Q: The target is an antibiotic biosynthesis monooxygenase from Gammaproteobacteria: MLTIMATLKVKPEYLSEYLLLAKELTRETFGKRKGCLAYSFLQQRDNPTQFVLYEQWDSQDTLNHHIQWLIEKLGPAKPDGFLPQKLMDMYQDGHVNYYRVME

The starting binder is a nanobody, numbered sequentially rather than by an antibody scheme: EVQLQESGGGLVQAGGSLRLSCAASGRTDDINVMGWFRQAPGKEREFVAEIRESGGFRYYADSVKGRFTISRDNAKNTVYLQMNSLKPEDTAVYYCAAAKDIYSFKQYWGQGTQVTVSS

Where does it sit?

A: Its CDR2 lies against a target helix bearing Asn64, Ile67 and Ile71, while CDR3 reaches the target's Leu8 and the stretch from Tyr91 to Tyr98. The target's Phe82 projects from a loop into a nest of CDR and framework residues. All structures and binding outcomes here are computed predictions, not measurements.

Q: Take S54R+I102A+Y103F. Binder Ser54 hydrogen-bonds to target Asn64, Ile102 touches target Ile67 and Pro84, and Tyr103 meets target Ala6, Leu8 and Leu53. True or false: binding changes very little.

A: False; predicted binding improves, and this variant becomes the parent sequence for further substitutions. Arg54 lies against target Tyr98, Ala102 against target Phe82, and Phe103 among target Leu8, Leu83, Tyr91 and Val96. Smaller side chains may let CDR3 settle into this hydrophobic patch, though no substitution is isolated.

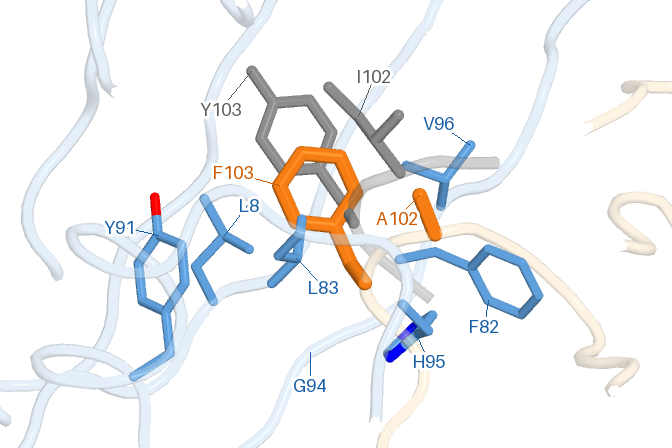
Y103F and I102A near target Leu8, Phe82 and Tyr91, with old side chains gray, new ones orange and target residues blue. Only one of the repeated predictions is pictured each time, with dashes for its possible hydrogen bonds; some don't hold up in repeat predictions, and the text doesn't count them.

Q: Binder Glu50 and Ala97 touch target Phe82, and Phe57 rests on target Asn64 and Ile67. After E50D+F57W+A97L, does the nanobody bind more or less avidly?

A: Far less avidly, the prediction suggests, with no reliable placement on the target. Leucine may crowd the target's Phe82, but the other substitutions could also be responsible.

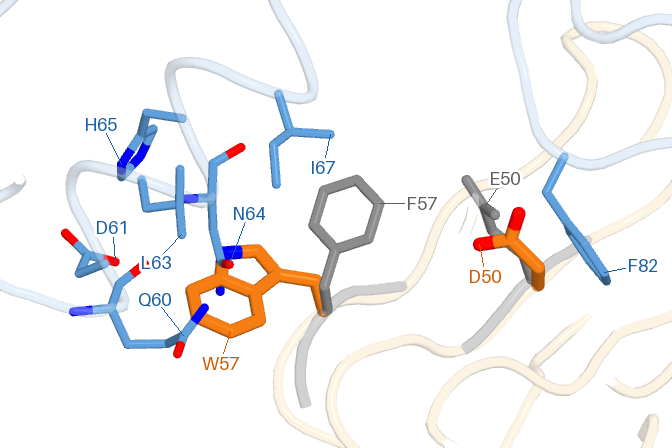
F57W and E50D overlaid on the parent's pose, near target Asn64, Ile67 and Phe82.

Q: Binder Gly35 grazes target Phe82, Arg54 meets target Tyr98, and Asp101 hydrogen-bonds to target Val96's backbone. Is G35D+R54K+D101S predicted to strengthen or weaken binding?

A: To weaken it greatly. No trustworthy complex emerges, so the cost of burying a charge beside the target's Phe82 is only a possible explanation.

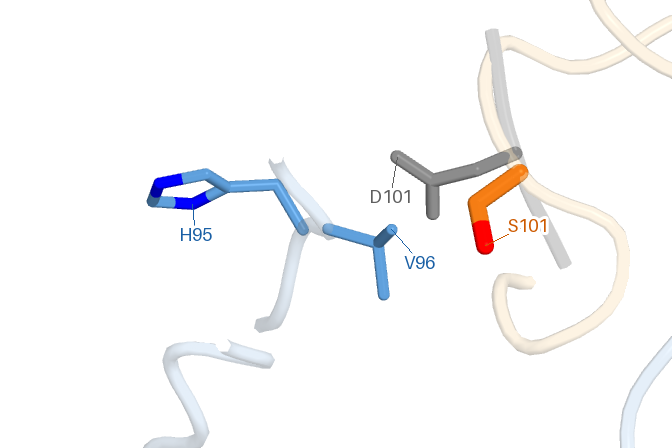
D101S overlaid on the parent's pose, near target His95 and Val96.

Q: Binder Phe105 contacts target Met88, Tyr91, Gln92 and Asp93. Does F105H bind more poorly than the parent sequence, as my colleague thinks?

A: No, it is predicted to bind more strongly, and it is kept. His105 retains most of those contacts and hydrogen-bonds to the backbones of target Met88 and Tyr91. A polar ring probably suits these backbone groups, which phenylalanine's ring cannot satisfy.

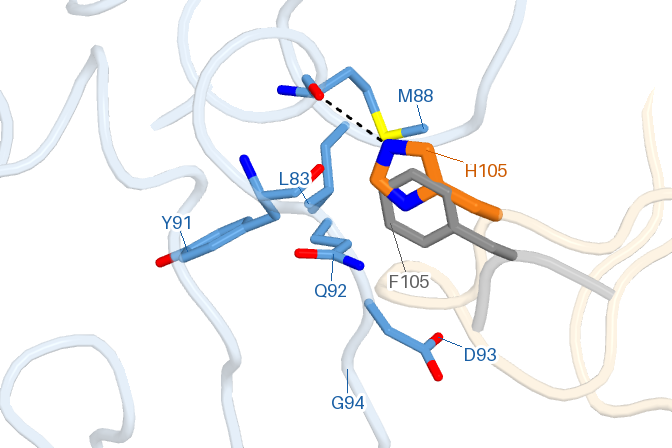
F105H near target Met88, Tyr91 and Gln92.

Q: With binder Arg54 on target Tyr98 and Ala97 on target Phe82, does R54F+A97W still hold on as well?

A: No, it is expected to hold on far less well, and its position is unresolved. Tryptophan may fill space that the target's Phe82 needs, although losing the arginine could matter too.

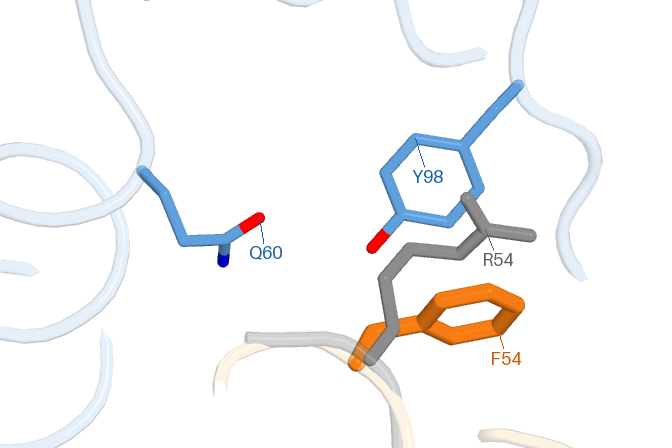
R54F overlaid on the parent's pose, near target Gln60 and Tyr98.

Q: Binder Gly55 hydrogen-bonds through its backbone to target Asn64. True or false: with G55Y, the nanobody no longer binds as well.

A: True, modelled binding is weaker, so the parent sequence stands. Tyr55 keeps that bond and reaches target Gln60 and Tyr98, but binder Arg54 loses its contact with Tyr98. The new ring may displace a useful neighbor.

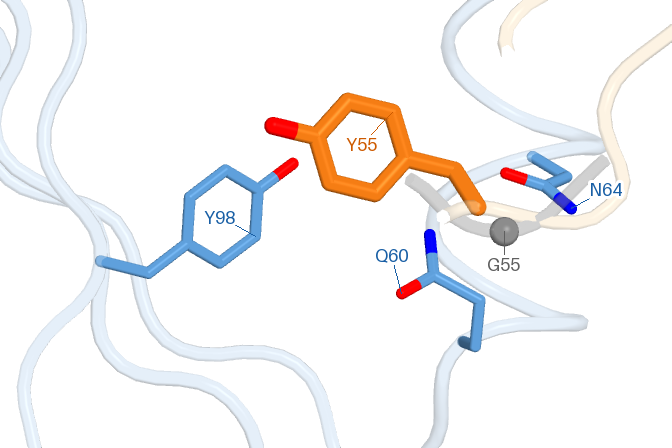
G55Y near target Gln60, Asn64 and Tyr98.

Q: Binder Arg52 brushes target Ile67 and Phe82, Phe57 covers the target helix, and His105 bonds to target Met88 and Tyr91. True or false: R52T+F57S+H105S changes binding very little.

A: False; predicted binding deteriorates sharply, leaving no dependable pose. The shorter side chains probably give up both helix packing and backbone hydrogen bonds.

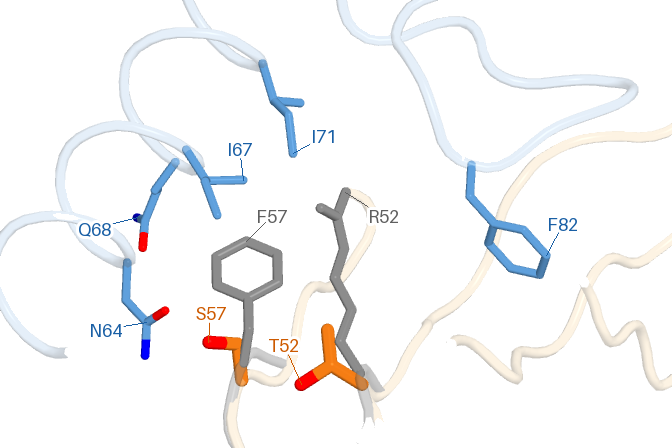
F57S and R52T overlaid on the parent's pose, near target Ile67, Ile71 and Phe82.

Q: Binder Ala102 touches target Phe82 and Leu83, and His105 has those same bonds. After A102M+H105F, is binding more or less avid?

A: Much less avid, as computed. Met102 contacts target Ile67 and Pro84. Phe105 gains a backbone bond to target Gly94 but forfeits histidine's bonds, and CDR2 loses contacts with target Asn64 and Tyr98. CDR3's contacts resemble the starting ones, suggesting that the pair undoes the earlier gains.

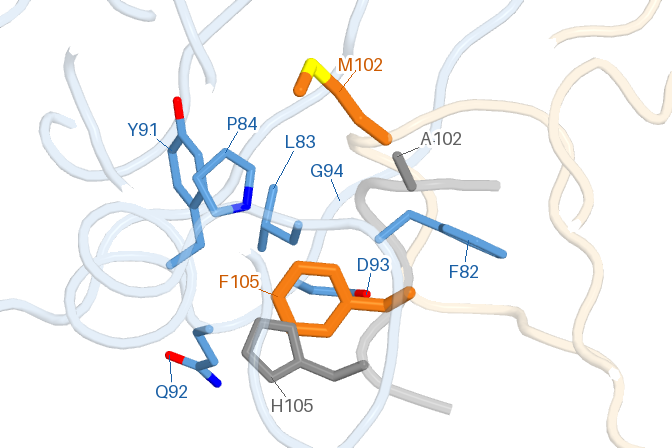
H105F and A102M near target Pro84, Tyr91 and Gly94.

Q: Binder Val33 touches target Phe82, and Gly55 bonds to target Asn64. Is V33I+G55E predicted to strengthen or weaken binding?

A: To strengthen it, making this the parent sequence. Ile33 still meets target Phe82, while Glu55 keeps the backbone bond and adds a hydrogen bond to target Tyr98. Binder Tyr59 also gains one to target Glu72. The new bonds, snugger packing from isoleucine, or both may account for it.

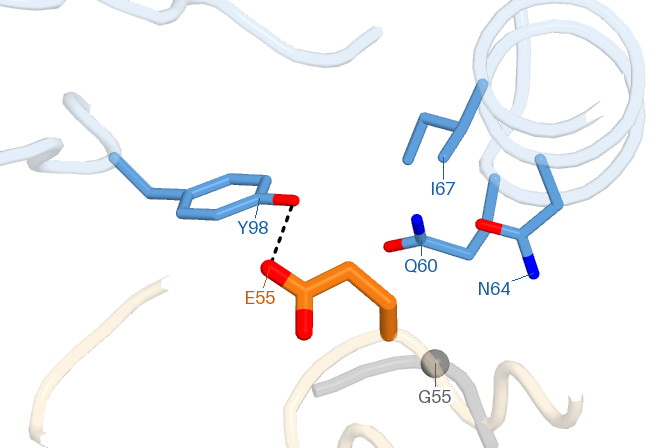
G55E near target Asn64 and Tyr98.

Q: Binder Phe57 lies along the target helix, while Asp101 and Gln107 bond to the backbones of target Val96 and Asp80, respectively. My colleague expects F57S+D101S+Q107L to bind more poorly. Is that so?

A: Yes, far more poorly by prediction, with no credible docking. Both variants containing F57S fare badly, which suggests that the helix needs the ring's broad surface.

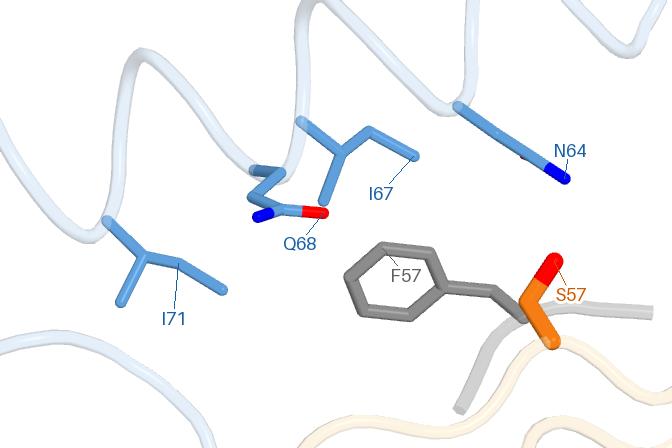
F57S overlaid on the parent's pose, near target Asn64, Ile67, Gln68 and Ile71.

Q: Binder Glu55 bonds to target Tyr98, and Phe103 nestles among target Leu8, Leu83 and Tyr91. Does E55K+F103K hold on as well as before?

A: No, its predicted hold is much weaker, and its placement is uncertain. Lysine in that hydrophobic patch is probably costly, and the charge reversal at binder position 55 may add to it.

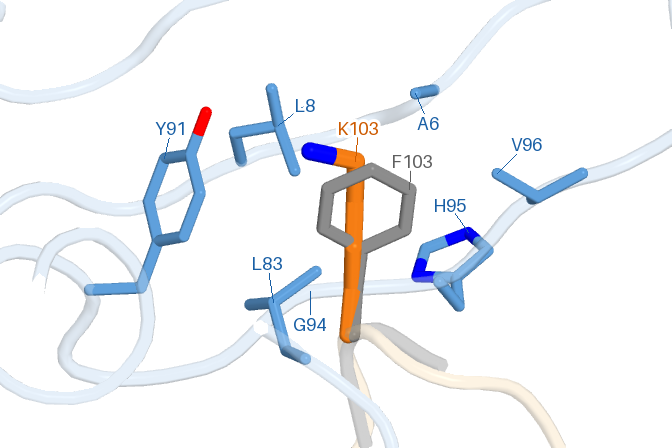
F103K overlaid on the parent's pose, near target Leu8, Leu83 and Tyr91.

Q: Binder Tyr59 contacts target Gln68, Ile71, Glu72 and Lys78, and Gln107 bonds to target Asp80. True or false: Y59K+Q107M no longer binds as well.

A: True, computed binding is far weaker. Lys59 keeps only target Ile71, and Met107 lies on target Gly81 and Phe82. Salt bridges from binder Arg45 to target Asp80 and from binder Glu50 to target Lys78 disappear. Losing these along with tyrosine's contacts plausibly explains the drop.

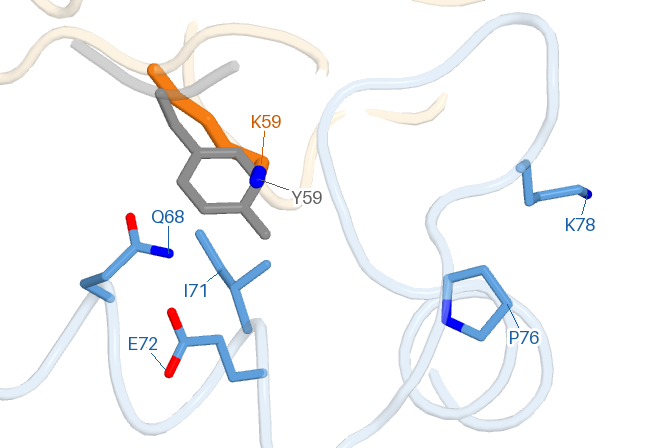
Y59K near target Ile71, Glu72 and Lys78.

Q: Binder Arg52 bonds to target Phe82's backbone, close to the like-charged target Lys78. Binder Arg54 and Glu55 meet target Tyr98, and Asp101 meets target His95 and Val96. True or false: R52T+R54H+E55R+D101L changes binding very little.

A: False; predicted binding falls steeply. Several polar contacts may be lost together, but there is no reliable structure to show which matters.

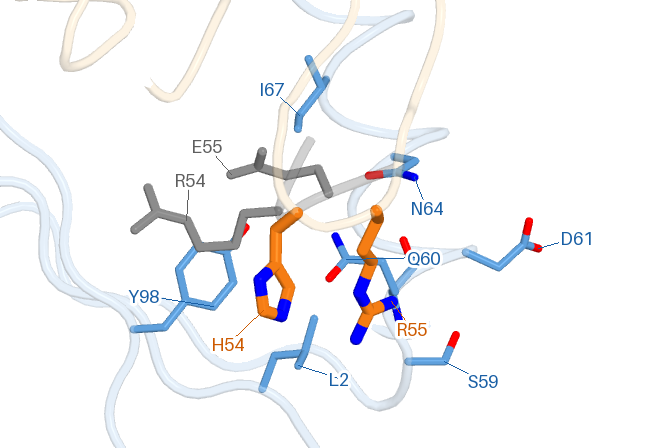
E55R and R54H overlaid on the parent's pose, near target Gln60, Asn64 and Tyr98.

Q: Binder Phe57 covers the target helix, Ala97 and Ala102 touch target Phe82, and Gln107 bonds to target Asp80. After F57I+A97I+A102F+Q107N, is binding more or less avid?

A: Far less avid, it seems from the prediction, which gives no settled arrangement. Enlarging both alanines may crowd the target's Phe82, though the four substitutions cannot be separated.

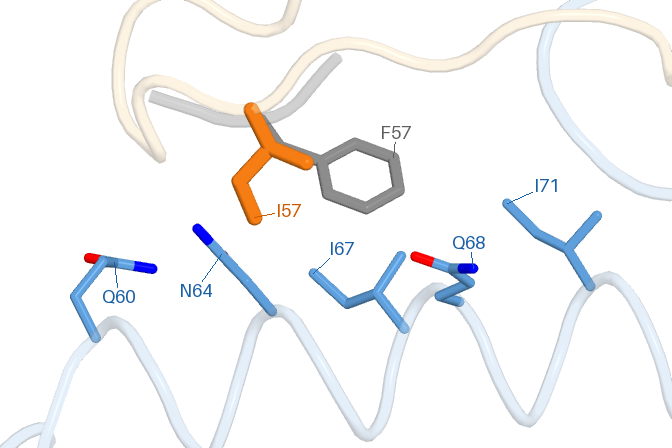
F57I overlaid on the parent's pose, near target Asn64, Ile67 and Ile71.

Q: Binder Met34 grazes target Phe82, while Arg52, Asp101 and Gln107 bond to the target backbone at Phe82, Val96 and Asp80. Is M34V+R52W+D101S+Q107L predicted to strengthen or weaken binding?

A: To strengthen it, and all four enter the parent sequence. Trp52 lies against target Ile67 and Leu83, Ser101 bonds to target Gly94's backbone, and Leu107 covers target Asp80 to Phe82. Binder Val34 remains peripheral. Trading a positive charge near target Lys78 for hydrophobic contact may help. D101S and Q107L also appear in earlier losing variants, so their companions there may be to blame.

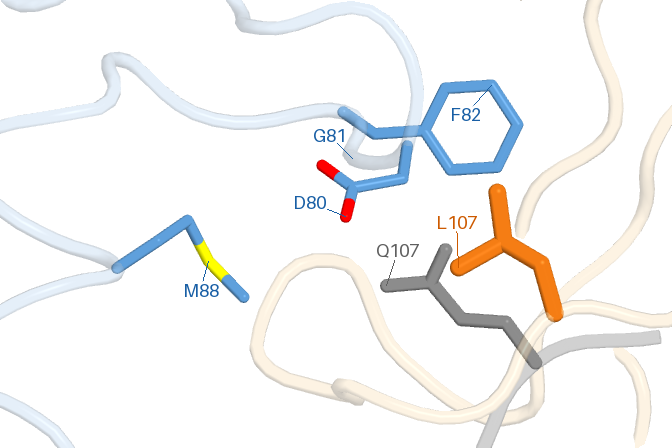
Q107L near target Asp80, Gly81 and Phe82.

Q: Binder Phe103 touches target Leu8, Leu83, Tyr91 and Gly94. Does F103Y bind more poorly, as my colleague suspects?

A: No, predicted binding is comparable, and the parent sequence stays. Tyr103 keeps those contacts and adds target Val96, so the hydroxyl appears tolerated without clear benefit.

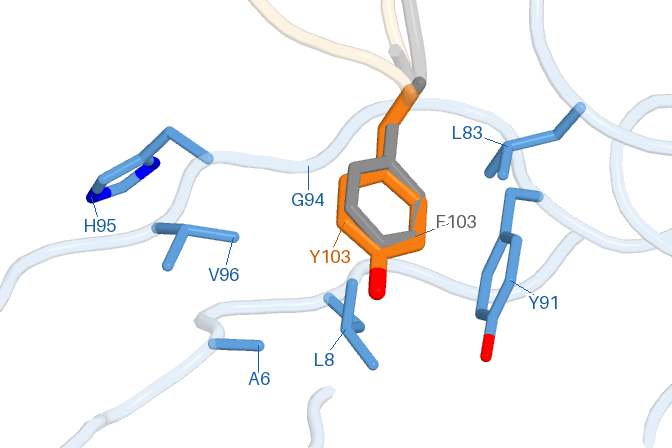
F103Y near target Leu8, Tyr91 and Val96.

Q: With Phe103 in that same patch, does F103W still hold on as well?

A: No, it is predicted to hold on far less well, with no convincing pose. Since phenylalanine and tyrosine both fit, the double ring is probably too bulky.

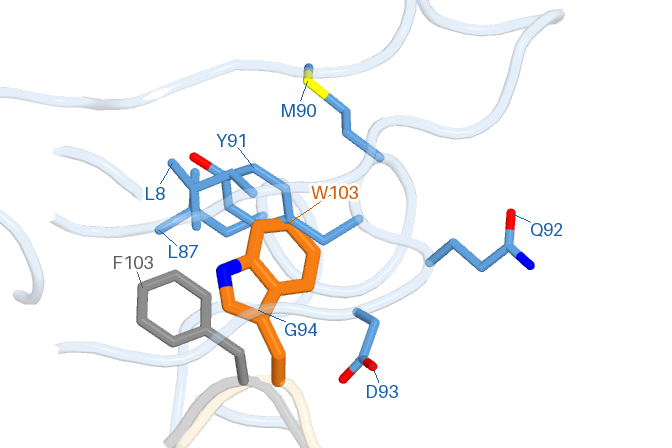
F103W overlaid on the parent's pose, near target Leu8, Tyr91 and Gly94.

Q: Which design is best overall?

A: The one carrying V33I+M34V+R52W+S54R+G55E+D101S+I102A+Y103F+F105H+Q107L. It is predicted to bind far better than the start, with a confidently modelled interface.

Its sequence is: EVQLQESGGGLVQAGGSLRLSCAASGRTDDINIVGWFRQAPGKEREFVAEIWEREGFRYYADSVKGRFTISRDNAKNTVYLQMNSLKPEDTAVYYCAAAKSAFSHKLYWGQGTQVTVSS

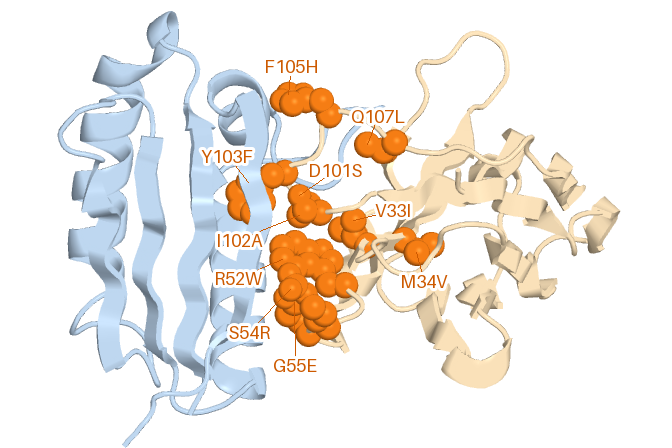
The whole final complex, with the target pale blue, the binder pale orange and side chains that differ from the start as orange spheres.

Q: What does this target want from a binder?

A: The predictions favor a largely hydrophobic nest for target Phe82, lined by binder Ile33, Phe37 and Leu107, with small residues at 97 and 102. Along the target helix they favor aromatic binder residues at 52, 57 and 59, and beside target Tyr98, the long polar side chains of Arg54 and Glu55. Most of these preferences are inferred from combined substitutions.

The clearest evidence is in CDR3: phenylalanine or tyrosine at 103 for the patch around target Leu8, and histidine at 105 to hydrogen-bond to the target backbone. The predictions disfavor tryptophan at binder position 103 and tyrosine at 55. Less certainly, they disfavor bulk at 97 or 102, new charges at 35 or 103, and loss of the rings at 57 or 59.